A minibinder for a bacterial DUF433 domain-containing protein

Our target is a bacterial DUF433 domain-containing protein, with this sequence: MTDQIRITLDPELLAGKPVVRGTRLSVEFIIGLMADGWSEADILRNYPALEHEDISACLVNWYGR

Our starting design is a minibinder of 83 residues: SPKLTPVKIMLLMIEIIPKYPEKKAEVREIFKELLKHLEEHGHGHGYEEKKEIGEKFYNVVKEVDPELAEEAKKLIEEFLENN

Predicted structure:
């Protein structure tokens, strides 16, 4: 599954910020956790709706801005 | 496929934290430096800053995991050449 499929833009959700599909977690929020020193394991433990591929998709989406 | 070398480097950084928690603070700071660089310079700019960030990351990994440090070195070389 490509990172575009995992990241959605819904103008009614979080003012149209990119979010992980099926969640209210924005790409910006996830990148911020990494910047605060969270590992992938920390993120997945605290946000069980997320998968490894969602973490990668957030980084790809962020970098492609 | 797009060149995703900075993404691979960032993924490696967050992978290292649970393996070598004694390096967490250093890796976090390098991760923040890389994010700031990418936000400020865009693709293909800031060679000297990229080199400094890469050397810091390589040196941190080398202290704890020489094999992983060689993987990091390859990614850093790609980053310097292509991004």
């Amino acid at each position: 599954m490509t990172d575009q499929i995992r990241i959605t833009l819904d103008p009614e959700l979080l003012a149209g910020k990119p979010v992980v599909r099926g969640t209210r977690l924005s790409v910006e929020f996830i990148i911020g956790l990494m910047a605060d020193g969270w590992s992938e394991a920390d993120i997945l433990r605290n946000y069980p709706a997320l998968e490894h591929e969602d973490i990668s998709a957030c980084l790809v989406n962020w970098y492609g801005r | 496929s797009p060149k995703l070398t900075p993404v691979k480097i960032m993924l490696l950084m967050i992978e290292i934290i649970p393996k070598y928690p004694e390096k967490k603070a250093e890796v976090r700071e390098i991760f923040k430096e890389l994010l700031k660089h990418l936000e400020e310079h865009g693709h293909g700019h800031g060679y000297e800053e990229k080199k400094e960030i890469g050397e810091k990351f390589y040196n941190v990994v080398k202290e704890v995991d020489p094999e992983l440090a060689e993987e990091a070195k390859k990614l850093i070389e790609e980053f310097l050449e292509n991004n």

Let's walk across the site. At one end, the target's helical residues Ile31, Met34, Ala35 and Asp36 lead into a loop of Gly37, Trp38 and Ser39, followed by Glu40 and Ala41. At the other lies a largely hydrophobic helical surface made of Ile55, Ser56, Leu59, Val60, Trp62 and Tyr63, with Arg65 in the loop beyond.

The binder covers this site with two helices. The first runs from the target's Tyr63 past Leu59 to Ser39, and the second returns from Gly37 past Ala35 to Trp62. At each step, we compare one edit with the current lead, the best design up to that point. All the structures and binding effects here are computed predictions, and none is a laboratory measurement.

Step 1. With Glu39→Trp, the binder is predicted to bind far less tightly. In the starting design, Glu39 on the binder's second helix rests against the target's Trp62. The variant cannot be placed on the target with confidence, so we have no new contacts to compare. Pairing aromatic rings can be favorable, but this spot may not accommodate a bulky, rigid ring in place of a flexible acid. We keep glutamate.

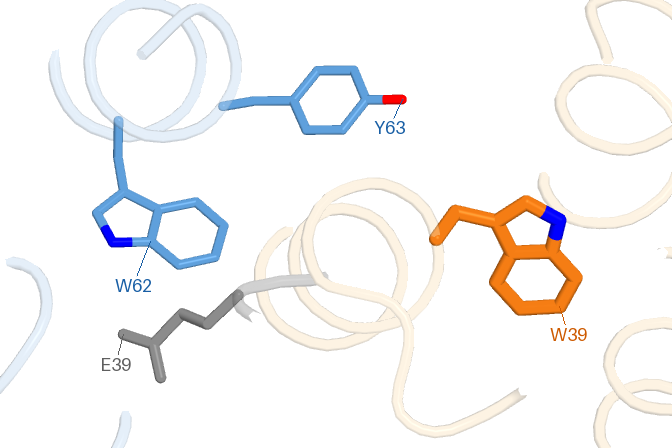
Glu39→Trp is laid onto the earlier design's pose, with the old side chain in gray, the new one in orange, and the target's Trp62 and Tyr63 in blue. Only one of the repeated predictions is pictured each time, with dashes for its possible hydrogen bonds; the text follows the consensus of the predictions, so the two can differ.

Step 2. The Leu35→Phe variant is compared with the current lead, and its predicted binding is far worse. Leu35, a turn earlier on the same binder helix, sits against the target's Ile31 and Trp62. With phenylalanine, no reliable bound arrangement emerges. Both side chains are hydrophobic, so the likely difficulty is the size and flat shape of the ring. Leucine stays.

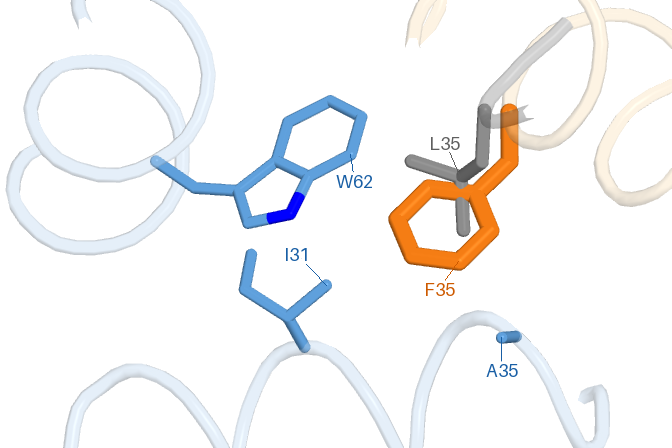
Leu35→Phe is shown with the target's Ile31, Ala35 and Trp62.

Step 3. With Lys32→Arg, the binder is expected to grip the target better. Lysine at this second-helix position touches the target's Ala35. Arginine keeps that contact, adds a hydrogen bond to the backbone of Ala35, and forms a salt bridge with the target's Asp36. Its broad guanidinium group can engage a carbonyl and a carboxylate together, which plausibly accounts for the gain. This variant becomes the current lead.

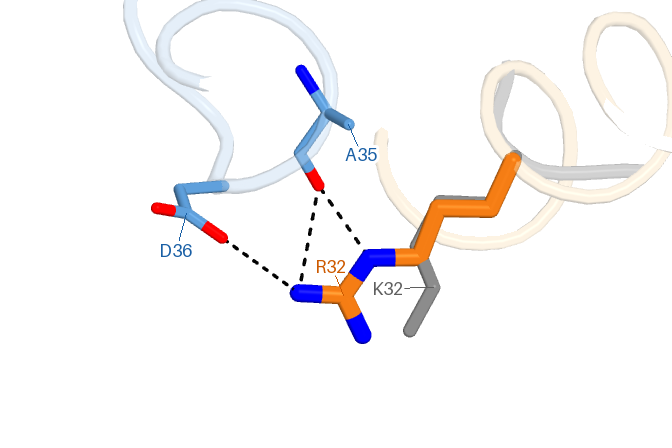
Lys32→Arg is shown beside the target's Ala35 and Asp36.

Step 4. Introducing Lys3→Asp leaves the computed affinity about the same. We are now in the loop at the binder's N-terminus, where either side chain only grazes the target's Tyr63. Even a reversal of charge seems to matter little this far out. The current lead keeps lysine.

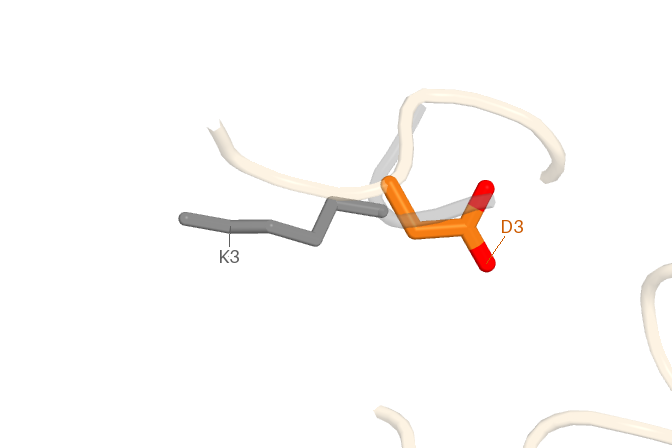
Lys3→Asp is shown with no target residue close enough to draw.

Step 5. In the presence of Lys24→Thr, modelled binding is greatly diminished. Lys24 reaches from the binder's second helix to lie against Gly37 in the target's loop, whereas threonine hardly makes contact. Glycine has no side chain to meet its partner halfway, so the binder probably has to supply the length. Threonine is also less at home in a helix. We stay with lysine.

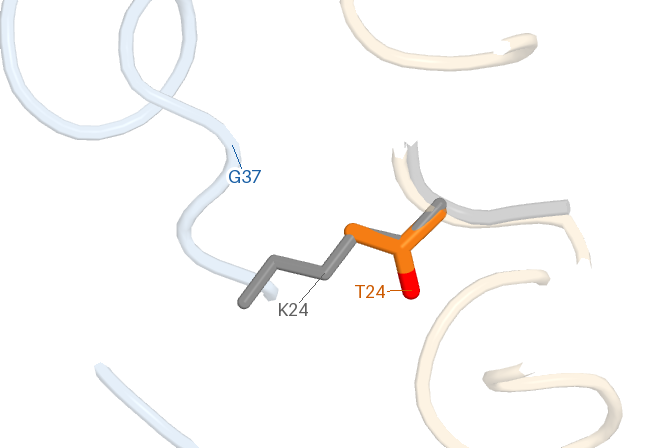
Lys24→Thr is shown near the target's Gly37.

Step 6. Pro18→Asp: a better binder, by prediction. Both residues contact the target's Ser39 from the binder's first helix. Next door, the binder's Ile17 recovers a contact with the target's Gly37 that it had in the starting design. Proline constrains the backbone and lacks an amide hydrogen, so replacing it may let this stretch settle against the loop. We cannot tell whether the negative charge itself helps. Asp18 joins Arg32 in the current lead.

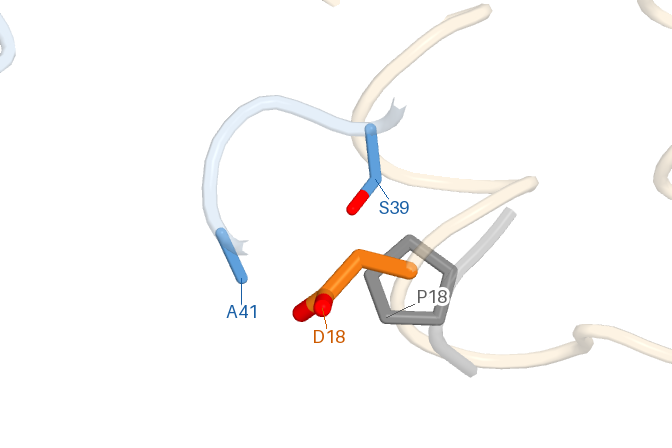
Pro18→Asp is shown with the target's Ser39 and Ala41.

Step 7. With Pro6→Ala, the binder is predicted to hold the target far less tightly. Pro6, early in the binder's first helix, lies against the target's Tyr63, and the alanine variant has no dependable placement. Proline rings often stack well on aromatic rings, and proline is comfortable near the start of a helix. Alanine may give up both advantages, which would explain why this proline behaves so differently from the previous one. Pro6 remains.

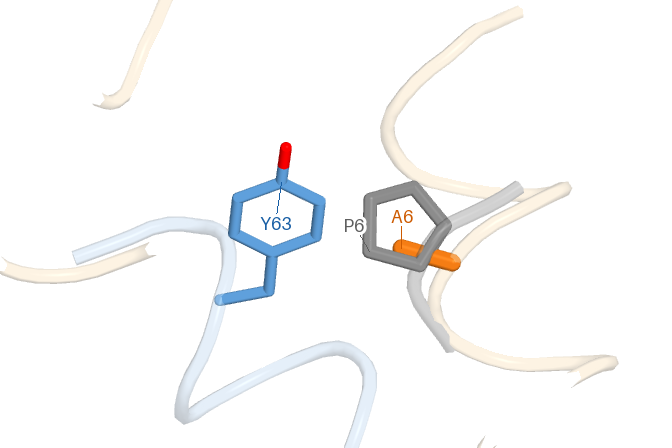
Pro6→Ala is shown beside the target's Tyr63.

Step 8. Set against the current lead, the Val7→Glu variant has far worse computed binding. Valine on the binder's first helix nestles among the target's Leu59, Val60 and Tyr63. With glutamate, it becomes uncertain how the proteins meet at all. A reasonable inference is that burying a charge in this hydrophobic patch costs too much. We retain valine.

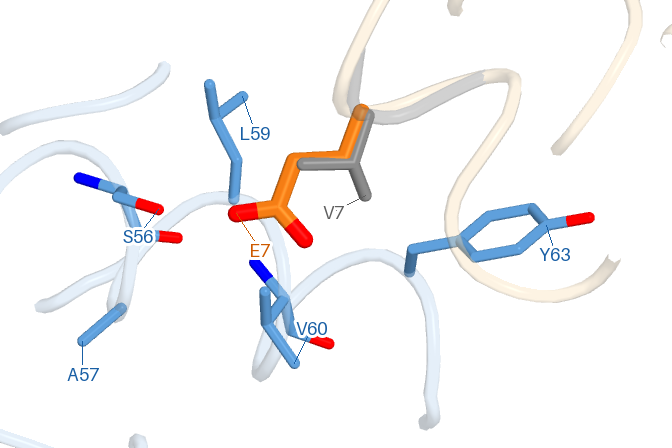
Val7→Glu is laid onto the earlier design's pose, with the target's Ser56, Ala57, Leu59, Val60 and Tyr63.

Step 9. With Ile17→Met, the binder's predicted grip is much worse. Isoleucine on the first helix touches the target's Gly37 and Ser39, while methionine keeps only Gly37. The effects also spread: the binder's Ile14 loses Ser39, and its Lys24 leaves Gly37 for a salt bridge with the target's Asp42. That new bridge apparently cannot make up for a looser fit around the loop. Isoleucine stays.

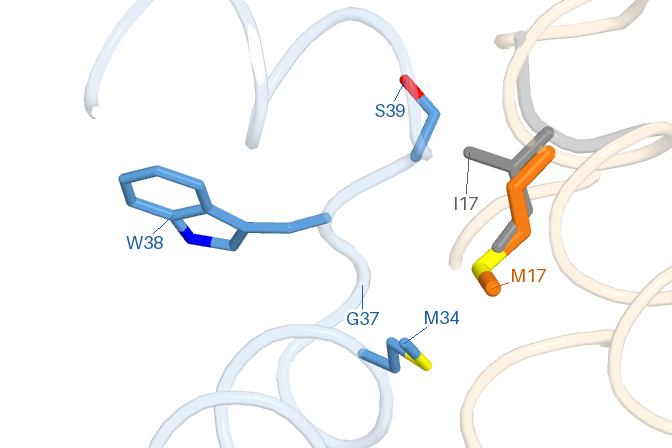
Ile17→Met is shown with the target's Met34, Gly37, Trp38 and Ser39.

Step 10. Introducing Leu38→Ile leaves the expected affinity essentially unchanged. From the binder's second helix, either residue rests on the target's Trp62 and Tyr63. The side chains are equal in size and differ in branching, which this aromatic surface seems to tolerate. The edit is not carried forward.

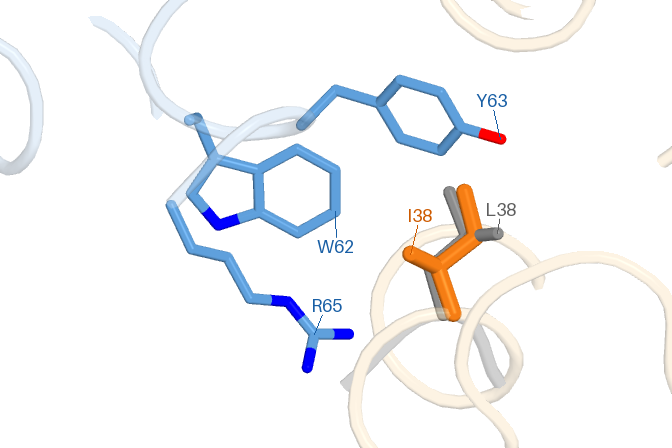
Leu38→Ile is shown with the target's Trp62, Tyr63 and Arg65.

Step 11. With Arg28→Asn in place, predicted binding is sharply diminished. In the current lead, Arg28 on the second helix stretches along the target's Ala35, Asp36 and Gly37. Asparagine keeps Gly37 and makes hydrogen bonds to the target's backbone at Met34 and Ala35, but it loses Asp36, and the binder's Ile17 comes away from Gly37. Arginine's reach, and perhaps its positive charge near Asp36, seems to be worth more than those hydrogen bonds. We keep arginine.

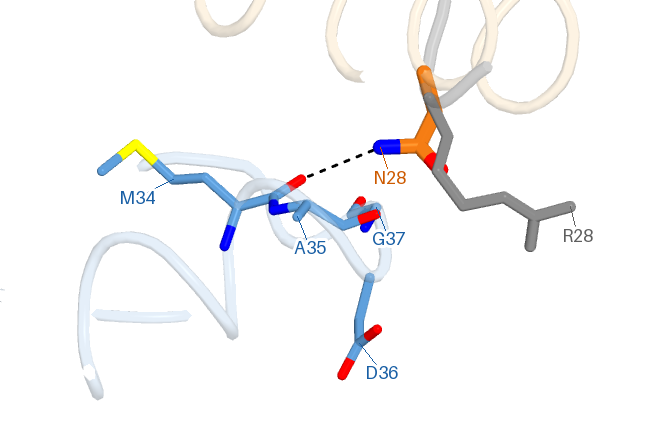
Arg28→Asn is shown with the target's Met34, Ala35, Asp36 and Gly37.

Step 12. Ile14→Leu: a better binder, as modelled. Isoleucine on the binder's first helix contacts the target's Met34, Ser39 and Glu40. Leucine retains only Met34, and the binder's Met10 also loses the target's Trp62, so the contacts do not explain the gain. Leucine's greater preference for helices may contribute. Leu14 joins Asp18 and Arg32 in the current lead.

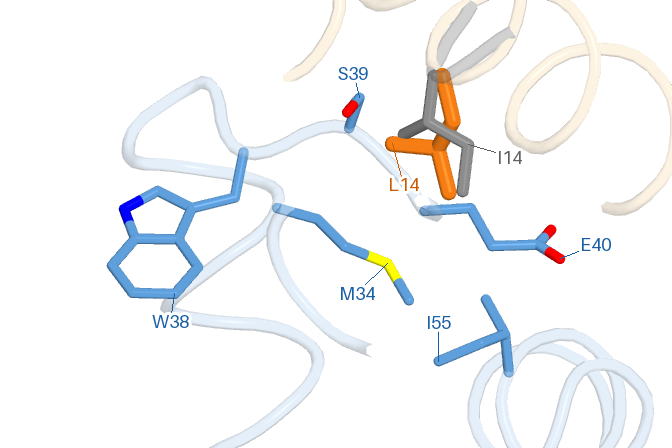
Ile14→Leu is shown with the target's Met34, Trp38, Ser39, Glu40 and Ile55.

Step 13. With Lys3→Phe, the binder is predicted to bind about as tightly as before. Like lysine, phenylalanine in this N-terminal loop only brushes the target's Tyr63. Basic, acidic and aromatic side chains all fare alike here, which suggests that the position contributes little to the interface. The current lead is unchanged.

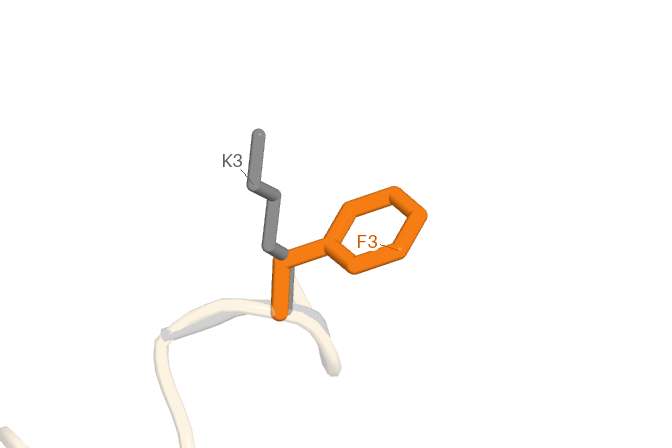
Lys3→Phe is shown without target residues, as none is near enough to draw.

Step 14. When the Arg28→Val variant is compared with the current lead, its computed binding is far worse. Valine on the second helix still touches the target's Gly37 but gives up Ala35 and Asp36. Elsewhere, the binder's Ile17 loses the target's Gly37, its Asp18 loses Ser39, and its Arg32 loses the salt bridge to Asp36, although its Met10 regains Trp62. Both shorter, uncharged replacements fare badly, so Arg28 probably helps seat this whole end of the binder. It stays.

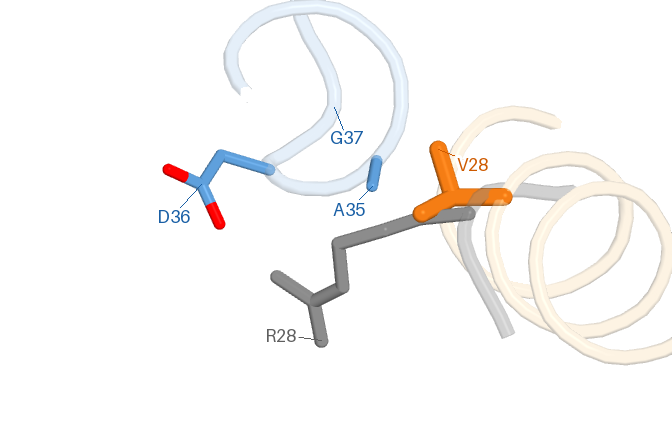
Arg28→Val is shown with the target's Ala35, Asp36 and Gly37.

Step 15. With Asn83→Asp, the binder is expected to grip about the same. This is its last residue, in a loop where asparagine scarcely reaches the target's Tyr63 and aspartate makes no consistent contact. There seems to be little to lose here, and we keep asparagine.

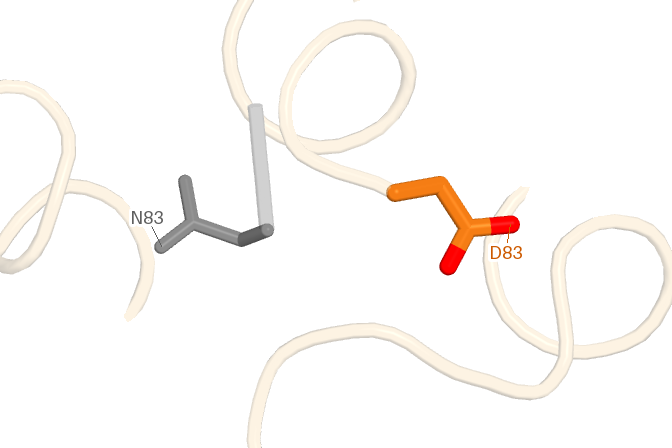
Asn83→Asp is shown with the old binder laid onto the new pose and no target residue close enough to draw.

Step 16. Introducing Leu38→Arg leaves predicted affinity about where it is. Arginine on the second helix preserves leucine's contacts with the target's Trp62 and Tyr63, reaches Arg65, and makes hydrogen bonds to the backbone of Tyr63 and Arg65. The binder's Met10 gains the target's Tyr63 and its Leu14 gains Glu40, while its Val7 loses Tyr63. That loss, or the cost of bringing a positive charge near Arg65, may offset the additions. Leucine stays.

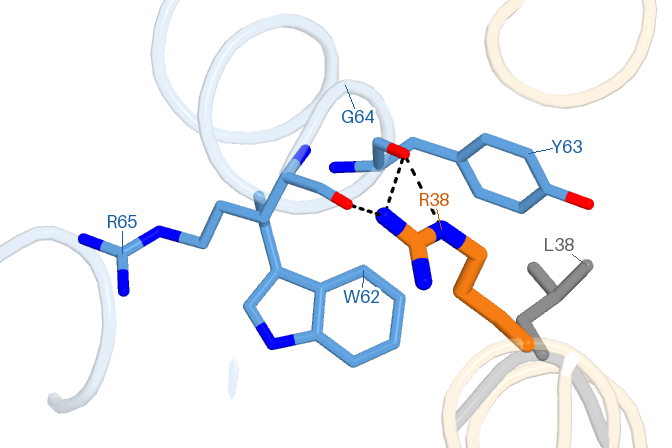
Leu38→Arg is shown with the target's Trp62, Tyr63, Gly64 and Arg65.

The best design in this series carries Ile14→Leu, Pro18→Asp and Lys32→Arg. It is predicted to bind far better than the starting design, and its interface is modelled with confidence.

Here is its sequence: SPKLTPVKIMLLMLEIIDKYPEKKAEVREIFRELLKHLEEHGHGHGYEEKKEIGEKFYNVVKEVDPELAEEAKKLIEEFLENN

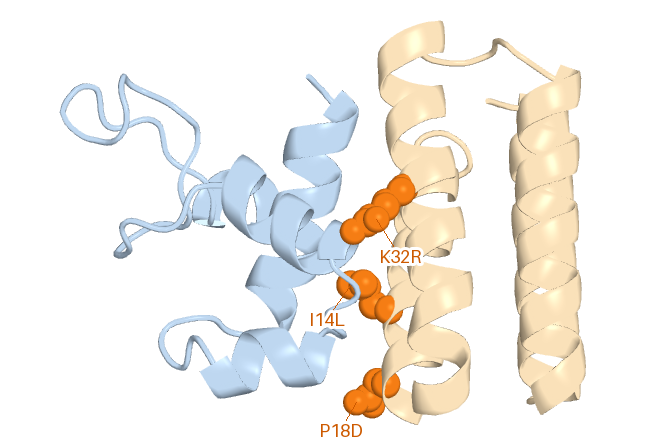
The whole final complex is shown with the target in pale blue, the binder in pale orange, and the side chains that differ from the start as orange spheres.

So what does this target want from a binder? On its hydrophobic surface, the predictions favor nonpolar side chains of modest size: Pro6 against the target's Tyr63, Val7 among Leu59, Val60 and Tyr63, and Leu35 against Ile31 and Trp62. At binder position 14, facing the target's Met34, they prefer leucine to isoleucine. They also favor glutamate over tryptophan at position 39, which in the final design touches the target's Trp62 and forms a salt bridge with Arg65. The binder's Leu4, Met10, Leu11, Phe31 and His43 add further packing, though no step tests them.

Around the target's Ala35, Asp36 and the following loop, the predictions favor long, positively charged side chains: Lys24 reaching Gly37, Arg28 lying along the end of the helix, and Arg32 bonding to Ala35 and Asp36. From the binder's first helix, they favor Ile17 against that loop, with aspartate in preference to proline beside it. Binder position 38 accepts leucine, isoleucine or arginine, and positions 3 and 83 are indifferent to the edits tried.

The predictions argue against large aromatic rings at binder positions 35 and 39, an acid at 7, alanine at 6, methionine at 17, and short, uncharged side chains at 24 and 28. They favor a new hydrogen bond or salt bridge when it comes with the existing packing intact.